The target is a DUF6308 family protein from Streptomyces.

Target sequence: ADFIAVATLSVEIPARAVLQVLEPPGRNPYAPLLSKIPVDLDLAAANERHIAEDSPAWSLWQSLRDVDDIGPIGAGNLLARKRPRLLPVYDSVIKKVFERPPTDLTFWSDVRHALRADDHRLVSHLEAARSLAGIGEDIGVLRILDTAAWLHGKDNHF

Starting minibinder sequence: DLGDDGSFDELLRRLRRFRRSVSEDSRLRLRLALISVRILSGSRRYRDRAEDVIEDAYEAAADDPDGAEDTLESAIEALLEIADEAAEDA

Modelled complex:
């Protein structure tokens, strides 16, 4: 819990922008796209279509990144909060830890690939870490990864 | 000398020096392997071993830049083995 709570502190979305996304004037254009993104699907198990450039998740990210005061990092973090098993956190610390380029269009797929590599070896390590921390399986391994990477970056003064 | 404390920050800076010689995939995988050691380590000895792996890899890559990709692949495997040992000890 404390481990995951630290990761959520990196969300930099002002309350006004959140209200604009959740309760826009007139119709809510984001709810239909959000409803097409599975709630309980883990990134490592997901078919790539769920995060591809033609996916509902990608379409929603594109729509959100153009909202005033959200931008591409804020949009990514908002989606990671709504679909915490599927979409990784993407903030300034994570970006530095993983040396992401200024324009980063492949982060979701790159993380998916890394989780699946070597017969899911990274997933196994994250599951062991979750167990050691006493965190329940209701918290997906993607949040364990995001929190560990964030803590690693802070220990290295990112 | 405080920057030479052997922290992961200095090791990460050294990785950037080989950016053109080493694929982005290898750099990501190396960083994830380091993180795996960190989150599974119950003792400092695992972290010390991981730092030695990285130091040795940089020395080897500096001596043979054309082989830097292969050097980092070997370092990734070594770090993953350390993480496996740390998980078993947990």
């Amino acid at each position: 819990a404390d481990f995951i709570a630290v990761a959520t502190l990196s969300v930099e979305i002002p309350a006004r922008a959140v209200l604009q996304v959740l309760e826009p004037p007139g119709r809510n254009p984001y709810a239909p796209l959000l409803s097409k993104i599975p709630v309980d699907l883990d990134l490592a198990a997901a078919n790539e279509r769920h995060i591809a450039e033609d996916s509902p998740a990608w379409s929603l990210w594109q729509s959100l990144r153009d909202v005033d005061d959200i931008g591409p990092i804020g949009a990514g973090n908002l989606l990671a909060r709504k679909r915490p098993r599927l979409l990784p956190v993407y903030d300034s610390v994570i970006k530095k830890v993983f040396e992401r380029p200024p324009t980063d269009l492949t982060f979701w797929s790159d993380v998916r690939h890394a989780l699946r590599a070597d017969d899911h070896r990274l997933v196994s390590h994250l599951e062991a870490a979750r167990s050691l921390a006493g965190i329940g399986e209701d918290i997906g391994v993607l949040r364990i990864l995001d929190t560990a990477a964030w803590l690693h970056g802070k220990d290295n003064h990112f | 000398d405080l920057g030479d404390d052997g922290s992961f920050d200095e090791l990460l800076r050294r990785l950037r020096r080989f950016r053109r010689s080493v694929s982005e995939d290898s750099r990501l995988r190396l960083r994830l392997a380091l993180i795996s050691v960190r989150i599974l380590s119950g003792s400092r000895r695992y972290r010390d071993r991981a730092e030695d792996v990285i130091e040795d890899a940089y020395e080897a890559a500096a001596d043979d830049p054309d082989g830097a990709e292969d050097t980092l692949e070997s370092a990734i495997e070594a770090l993953l083995e350390i993480a496996d040992e740390a998980a078993e000890d947990a």

All structures and outcomes described here are computed predictions, and none has been measured.

## Variant 1: D25V and I39K

What happens when D25V and I39K are made in the binder's helix 2?

Result: Predicted affinity decreases sharply, and the starting design is kept. Binder D25 originally hydrogen-bonds to target H113, while I39 rests against target A129 and A148. The variant cannot be placed reliably on the target. A charged lysine between nonpolar alanines is a plausible cause, though valine also cannot make the hydrogen bond.

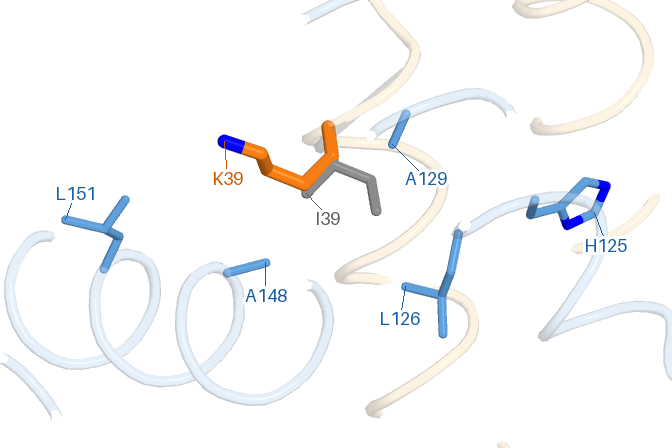
I39K is shown with the old side chain in gray, the new one in orange and target residues, including A129 and A148, in blue. In every panel, a dashed line is a polar contact in that particular model; a bond that most other predictions lack is treated as absent in the text.

## Variant 2: L12S and D84S

How does the binder fare with L12S in helix 1 and D84S in helix 4?

Result: Predicted binding is much weaker, so both changes are dropped. Binder L12 only grazes target E99 and H152, whereas D84 forms a salt bridge with target R121 and a hydrogen bond with target H125. No dependable complex emerges, but losing the charge that pairs with the arginine may be the larger cost.

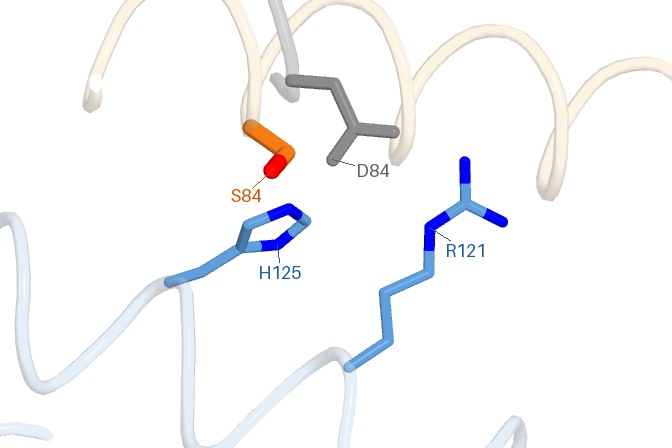
D84S is overlaid on the earlier design's pose beside target R121 and H125.

## Variant 3: R29L and L32R

What follows from R29L and L32R, both in the binder's helix 2?

Result: The pair is expected to reduce affinity greatly and is discarded. Binder R29 makes only slight contact with target D118, but L32 sits against target F98 and L122. The variant's position is uncertain. Arginine probably suits this hydrophobic patch poorly, because burying a charge without a partner is costly.

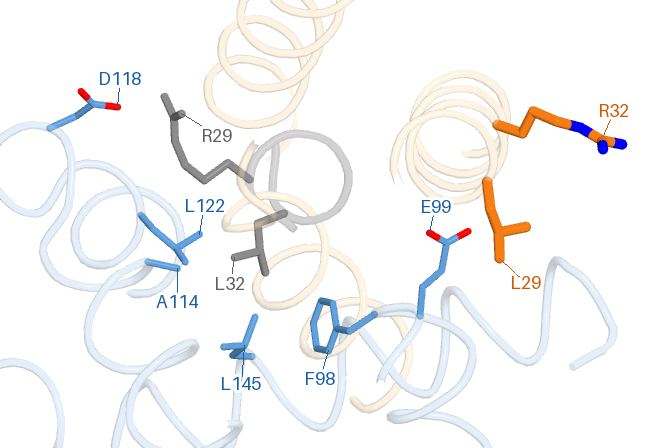
L32R and R29L are superimposed on the earlier pose near target F98, D118 and L122.

## Variant 4: I35Y and L40M

Do I35Y and L40M, in the binder's helix 2, raise or lower predicted affinity?

Result: Predicted affinity decreases steeply, and neither change is kept. Binder I35 lies against target F98, A148 and A149, and L40 against target H125, A128 and A129. The new contacts cannot be assigned with confidence. Tyrosine's rigid ring may be too bulky here, although the methionine could contribute too.

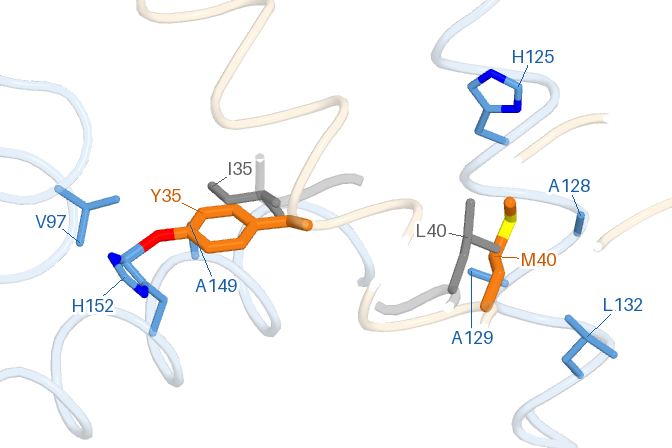
I35Y and L40M appear with target residues including H125, A129, A149 and H152.

## Variant 5: L40R and A90M

What is the effect of L40R in helix 2 together with A90M at the binder's tail?

Result: Predicted binding is far weaker, and the starting design stays. Binder L40 covers target H125, A128 and A129, while A90 touches target L132. The variant has no well-defined placement. A charge at position 40 would plausibly spoil a largely nonpolar contact, but its effect cannot be separated from that of A90M.

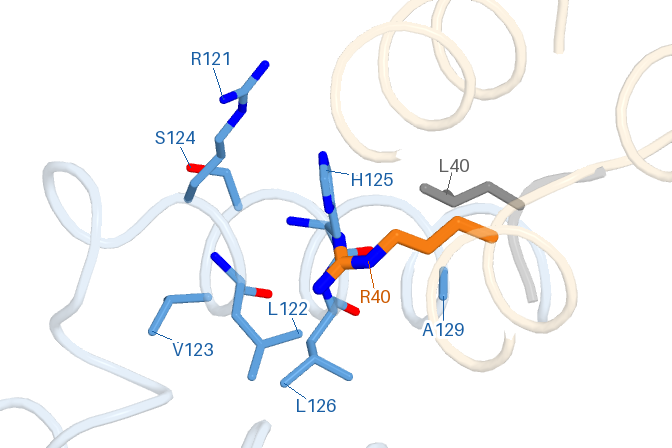
L40R is laid onto the earlier pose near target H125, L126 and A129.

## Variant 6: D25N and A90L

How does the binder respond to D25N in helix 2 and A90L in its terminal loop?

Result: Predicted affinity decreases greatly, so the pair is set aside. Binder N25 keeps the hydrogen bond to target H113 and also leans against it, and L90 meets target L132 as alanine does. Binder L80 even gains contacts with target D118 and H125. These contacts do not explain the loss.

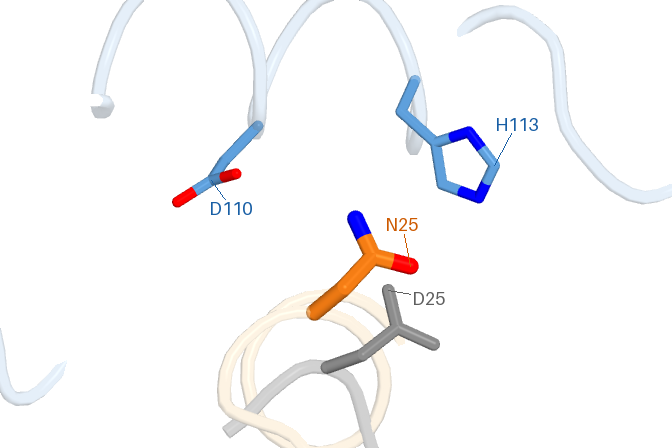
D25N is shown beside target D110 and H113.

## Variant 7: R16M and D25R

What do R16M in helix 1 and D25R in helix 2 do for the binder?

Result: Predicted affinity increases, and this becomes the best design so far. Binder R25 trades aspartate's hydrogen bond to target H113 for one to target S109, lies along target D110 and H113, and forms a salt bridge with D110. Replacing a negative charge with a positive one near that carboxylate may help, though neither change is tested alone.

Binder M16 still touches target E99, but the salt bridges to it from positions 16 and 27 disappear. Binder R29 now reaches target A117, and L80 reaches target D118 and H125.

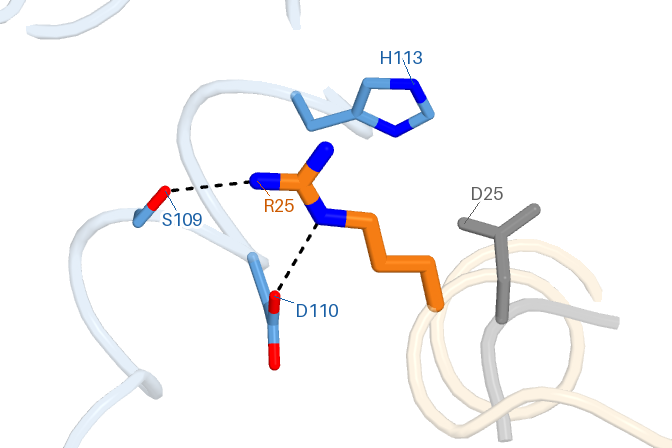
D25R is shown with target S109, D110 and H113.

## Variant 8: L34I and D84L

What happens on adding L34I in the binder's helix 2 and D84L in helix 4?

Result: Predicted binding is much weaker than for the best design so far, and both are dropped. Binder L34 only brushes target H152, while D84 makes polar bonds to target R121 and H125. The new arrangement is uncertain, but leucine's side chain can form neither bond, which may account for the loss.

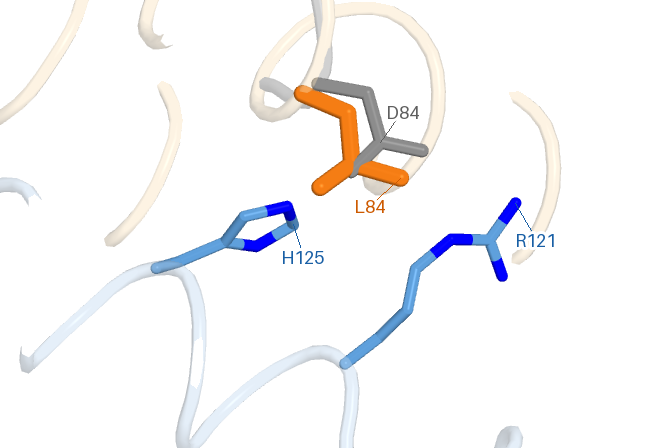
D84L is overlaid on the earlier pose next to target R121 and H125.

## Variant 9: A83V and D84M

How do the neighboring changes A83V and D84M in the binder's helix 4 fare?

Result: They are expected to reduce affinity sharply and are not retained. Binder A83 and D84 both contact target H125, and D84 also pairs with target R121. No reliable placement is found. Methionine removes the charge pairing, and branched valine may crowd the histidine.

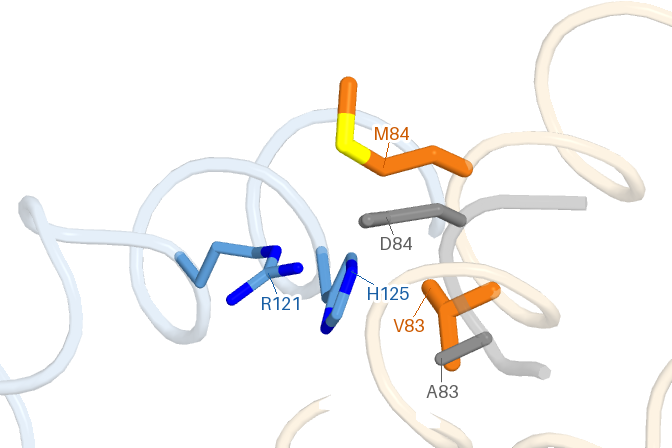
D84M and A83V are superimposed on the earlier pose with target R121 and H125.

## Variant 10: E24D and A83L

What comes of E24D in the binder's helix 2 combined with A83L in helix 4?

Result: There is a large decrease in predicted affinity, so the best design so far stands. Binder E24 at this stage only skims target E99, R100 and P101, while A83 sits against target H125. The variant's contacts are unresolved. Leucine may need more room than the alanine site offers.

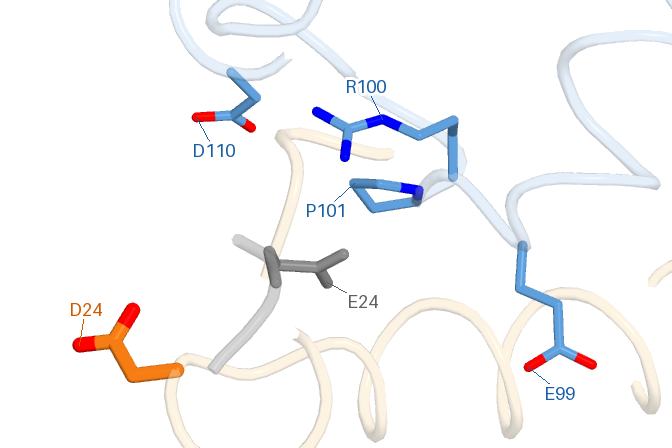
E24D is laid onto the earlier pose near target E99, R100 and P101.

## Variant 11: D9L and L28A

Is predicted binding stronger or weaker with D9L in the binder's helix 1 and L28A in helix 2?

Result: Predicted binding is far weaker, and the pair is discarded. Binder D9 hydrogen-bonds to target H152 and touches target N156, while L28 nestles among target F98, D110, V111 and A114. The modelled complex is unreliable. Alanine probably leaves that space underfilled, and leucine at position 9 cannot supply the hydrogen bond.

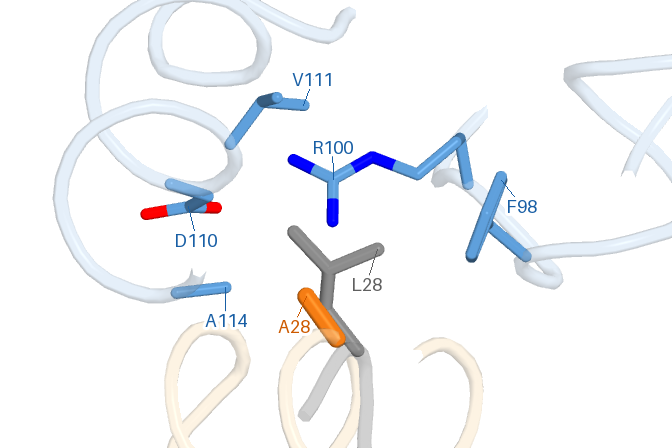
L28A appears with target residues including F98, D110, V111 and A114.

## Variant 12: M16R and E24D

What if M16R restores the arginine in the binder's helix 1 while E24D shortens a side chain in helix 2?

Result: Predicted binding is stronger, and both changes carry forward. Where binder E24 makes only glancing contacts, D24 has a backbone hydrogen bond with target R100 and rests on target P101. Binder R29 gains contact with target H113. Unlike M16, which touches target E99, R16 has no stable partner here.

The shorter acid may fit this target loop more closely. Its presence in variant 10 as well suggests that A83L is the liability there.

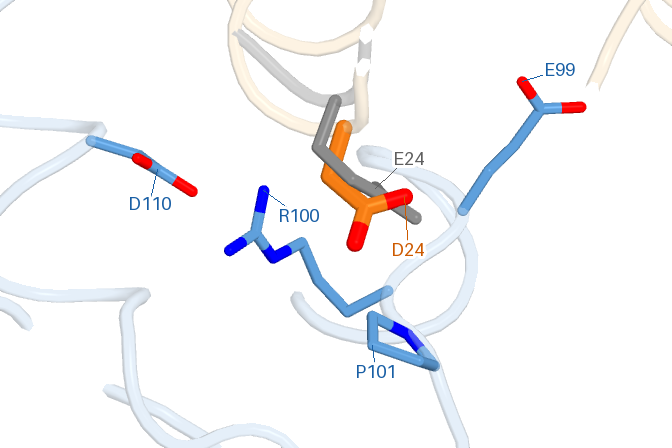
E24D is shown with target E99, R100, P101 and D110.

## Variant 13: L80R and D84Y

How do L80R and D84Y, a turn apart in helix 4, affect the binder?

Result: Predicted affinity decreases steeply, and neither is kept. Binder R80 forms a salt bridge with target D118, replacing leucine's packing against target D118, R121 and H125. Binder Y84 loses aspartate's bonds to target R121 and H125 and finds no lasting substitute. The binder shifts, parting its E77 from target R121 and its R29 from target H113. The new salt bridge apparently cannot offset these losses.

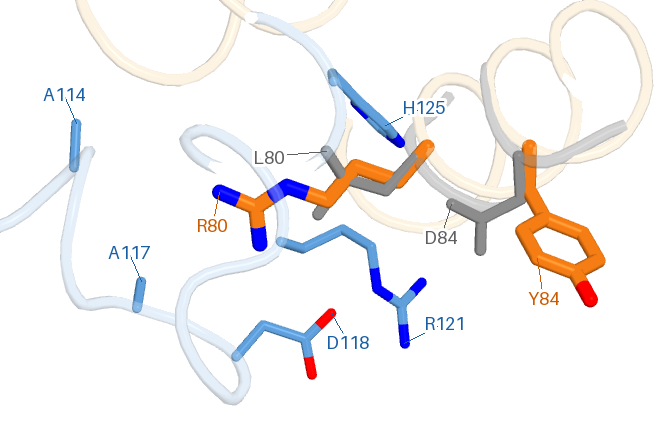
L80R and D84Y are shown near target D118, R121 and H125.

## Variant 14: D24L and R25S

What is the effect of the adjacent changes D24L and R25S in the binder's helix 2?

Result: Predicted binding is weaker, so D24 and R25 remain. Binder L24 still touches target P101, but the backbone hydrogen bond with target R100 is gone. Binder S25 scarcely reaches target D110 and H113, losing arginine's salt bridge and its hydrogen bond to target S109. Binder R29 also leaves target H113. The lost polar bonds likely contribute.

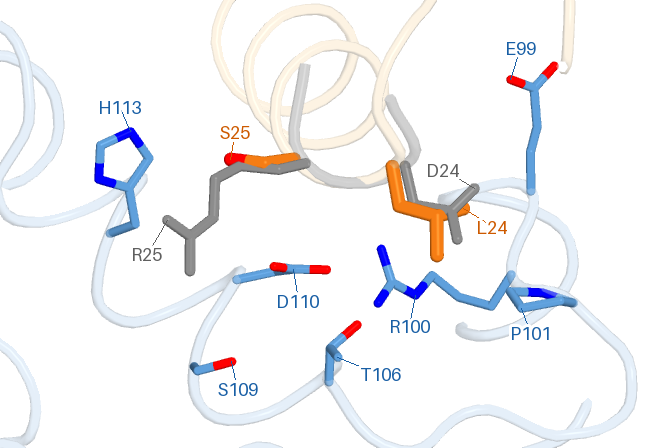
D24L and R25S appear with target residues including R100, P101, D110 and H113.

## Variant 15: R27N and I35M

What do R27N and I35M in the binder's helix 2 bring?

Result: Together they are expected to enhance affinity, giving a new best design so far. Binder R27 hardly meets target E99, whereas N27 hydrogen-bonds to it and to the backbone of target F98. Binder M35 keeps isoleucine's contacts with target A148 and H152 but gives up F98 and A149.

Elsewhere, binder L12 gains contact with target H152 and binder R19 with target E99. Binder S36 hydrogen-bonds to target H125, while L80 leaves target R121. The added hydrogen bonds and methionine's flexibility may both help, but their shares are unknown.

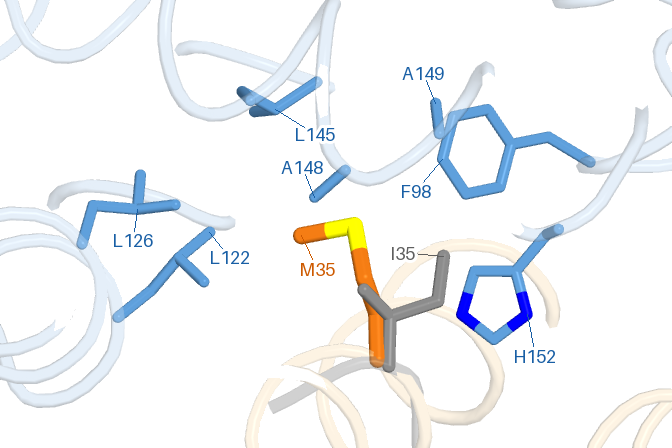
I35M is shown among target residues including F98, A148, A149 and H152.

## Variant 16: L28R and R31K

How does the binder fare with L28R and R31K in helix 2?

Result: Predicted affinity decreases greatly, and both are dropped. Binder L28 fits against target F98, D110 and V111. Binder R31 lies along target F98 and E99, forming a salt bridge with E99 and a hydrogen bond to the backbone of target V97. The variant cannot be positioned with confidence. Arginine may disrupt the leucine's packing, and lysine may keep the charge at position 31 without reproducing its bonding geometry.

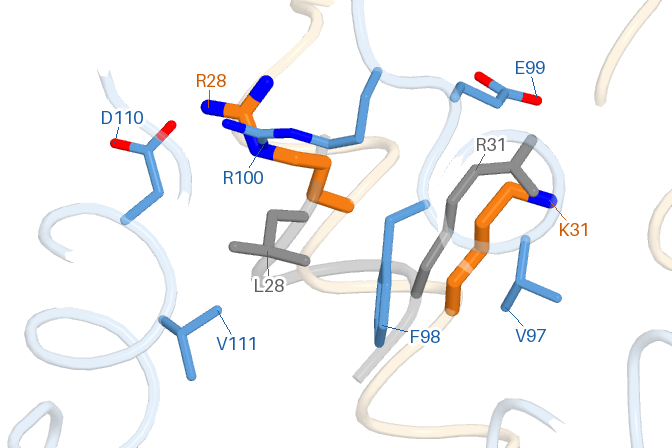
R31K and L28R are shown near target V97, F98, E99 and V111.

## The final design

The best design overall is variant 15, which differs from the start by E24D, D25R, R27N and I35M. Its predicted binding is much stronger than the starting design's, and its interface is modelled with confidence.

Final sequence: DLGDDGSFDELLRRLRRFRRSVSDRSNLRLRLALMSVRILSGSRRYRDRAEDVIEDAYEAAADDPDGAEDTLESAIEALLEIADEAAEDA

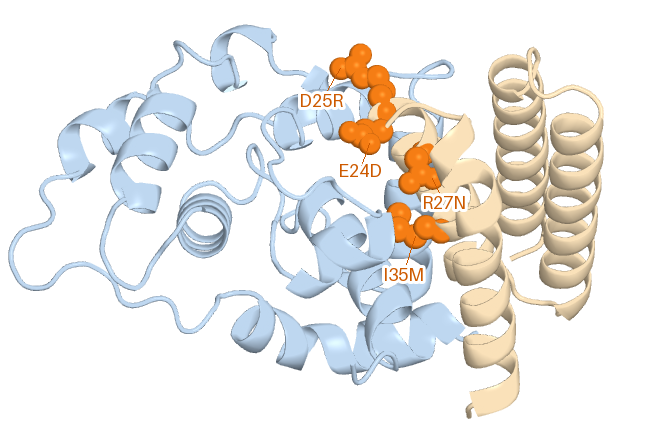
The whole final complex is shown with the target in pale blue, the binder in pale orange and side chains that differ from the start as orange spheres.

## What this target wants from a binder

Because the changes come in pairs, preferences at single positions are inferences. The predictions favor a nonpolar face on binder helix 2: L28 and L32 against target F98, flexible M35 by target A148 and H152, and I39 and L40 around target A129.

Around that face, they favor matched polar side chains. Binder D24, N27 and R31 engage the target stretch from V97 to P101, binder R16 and R19 pair with target E99, and a long, positive R25 reaches target D110. On helix 4, they favor L80, a small A83 and an acidic D84, which bonds to target R121 and H125.

The predictions argue against positive charges at binder positions 28, 32, 39 and 40, alanine at 28, tyrosine at 35, larger side chains at 83 or 90, and giving up the aspartate at 84.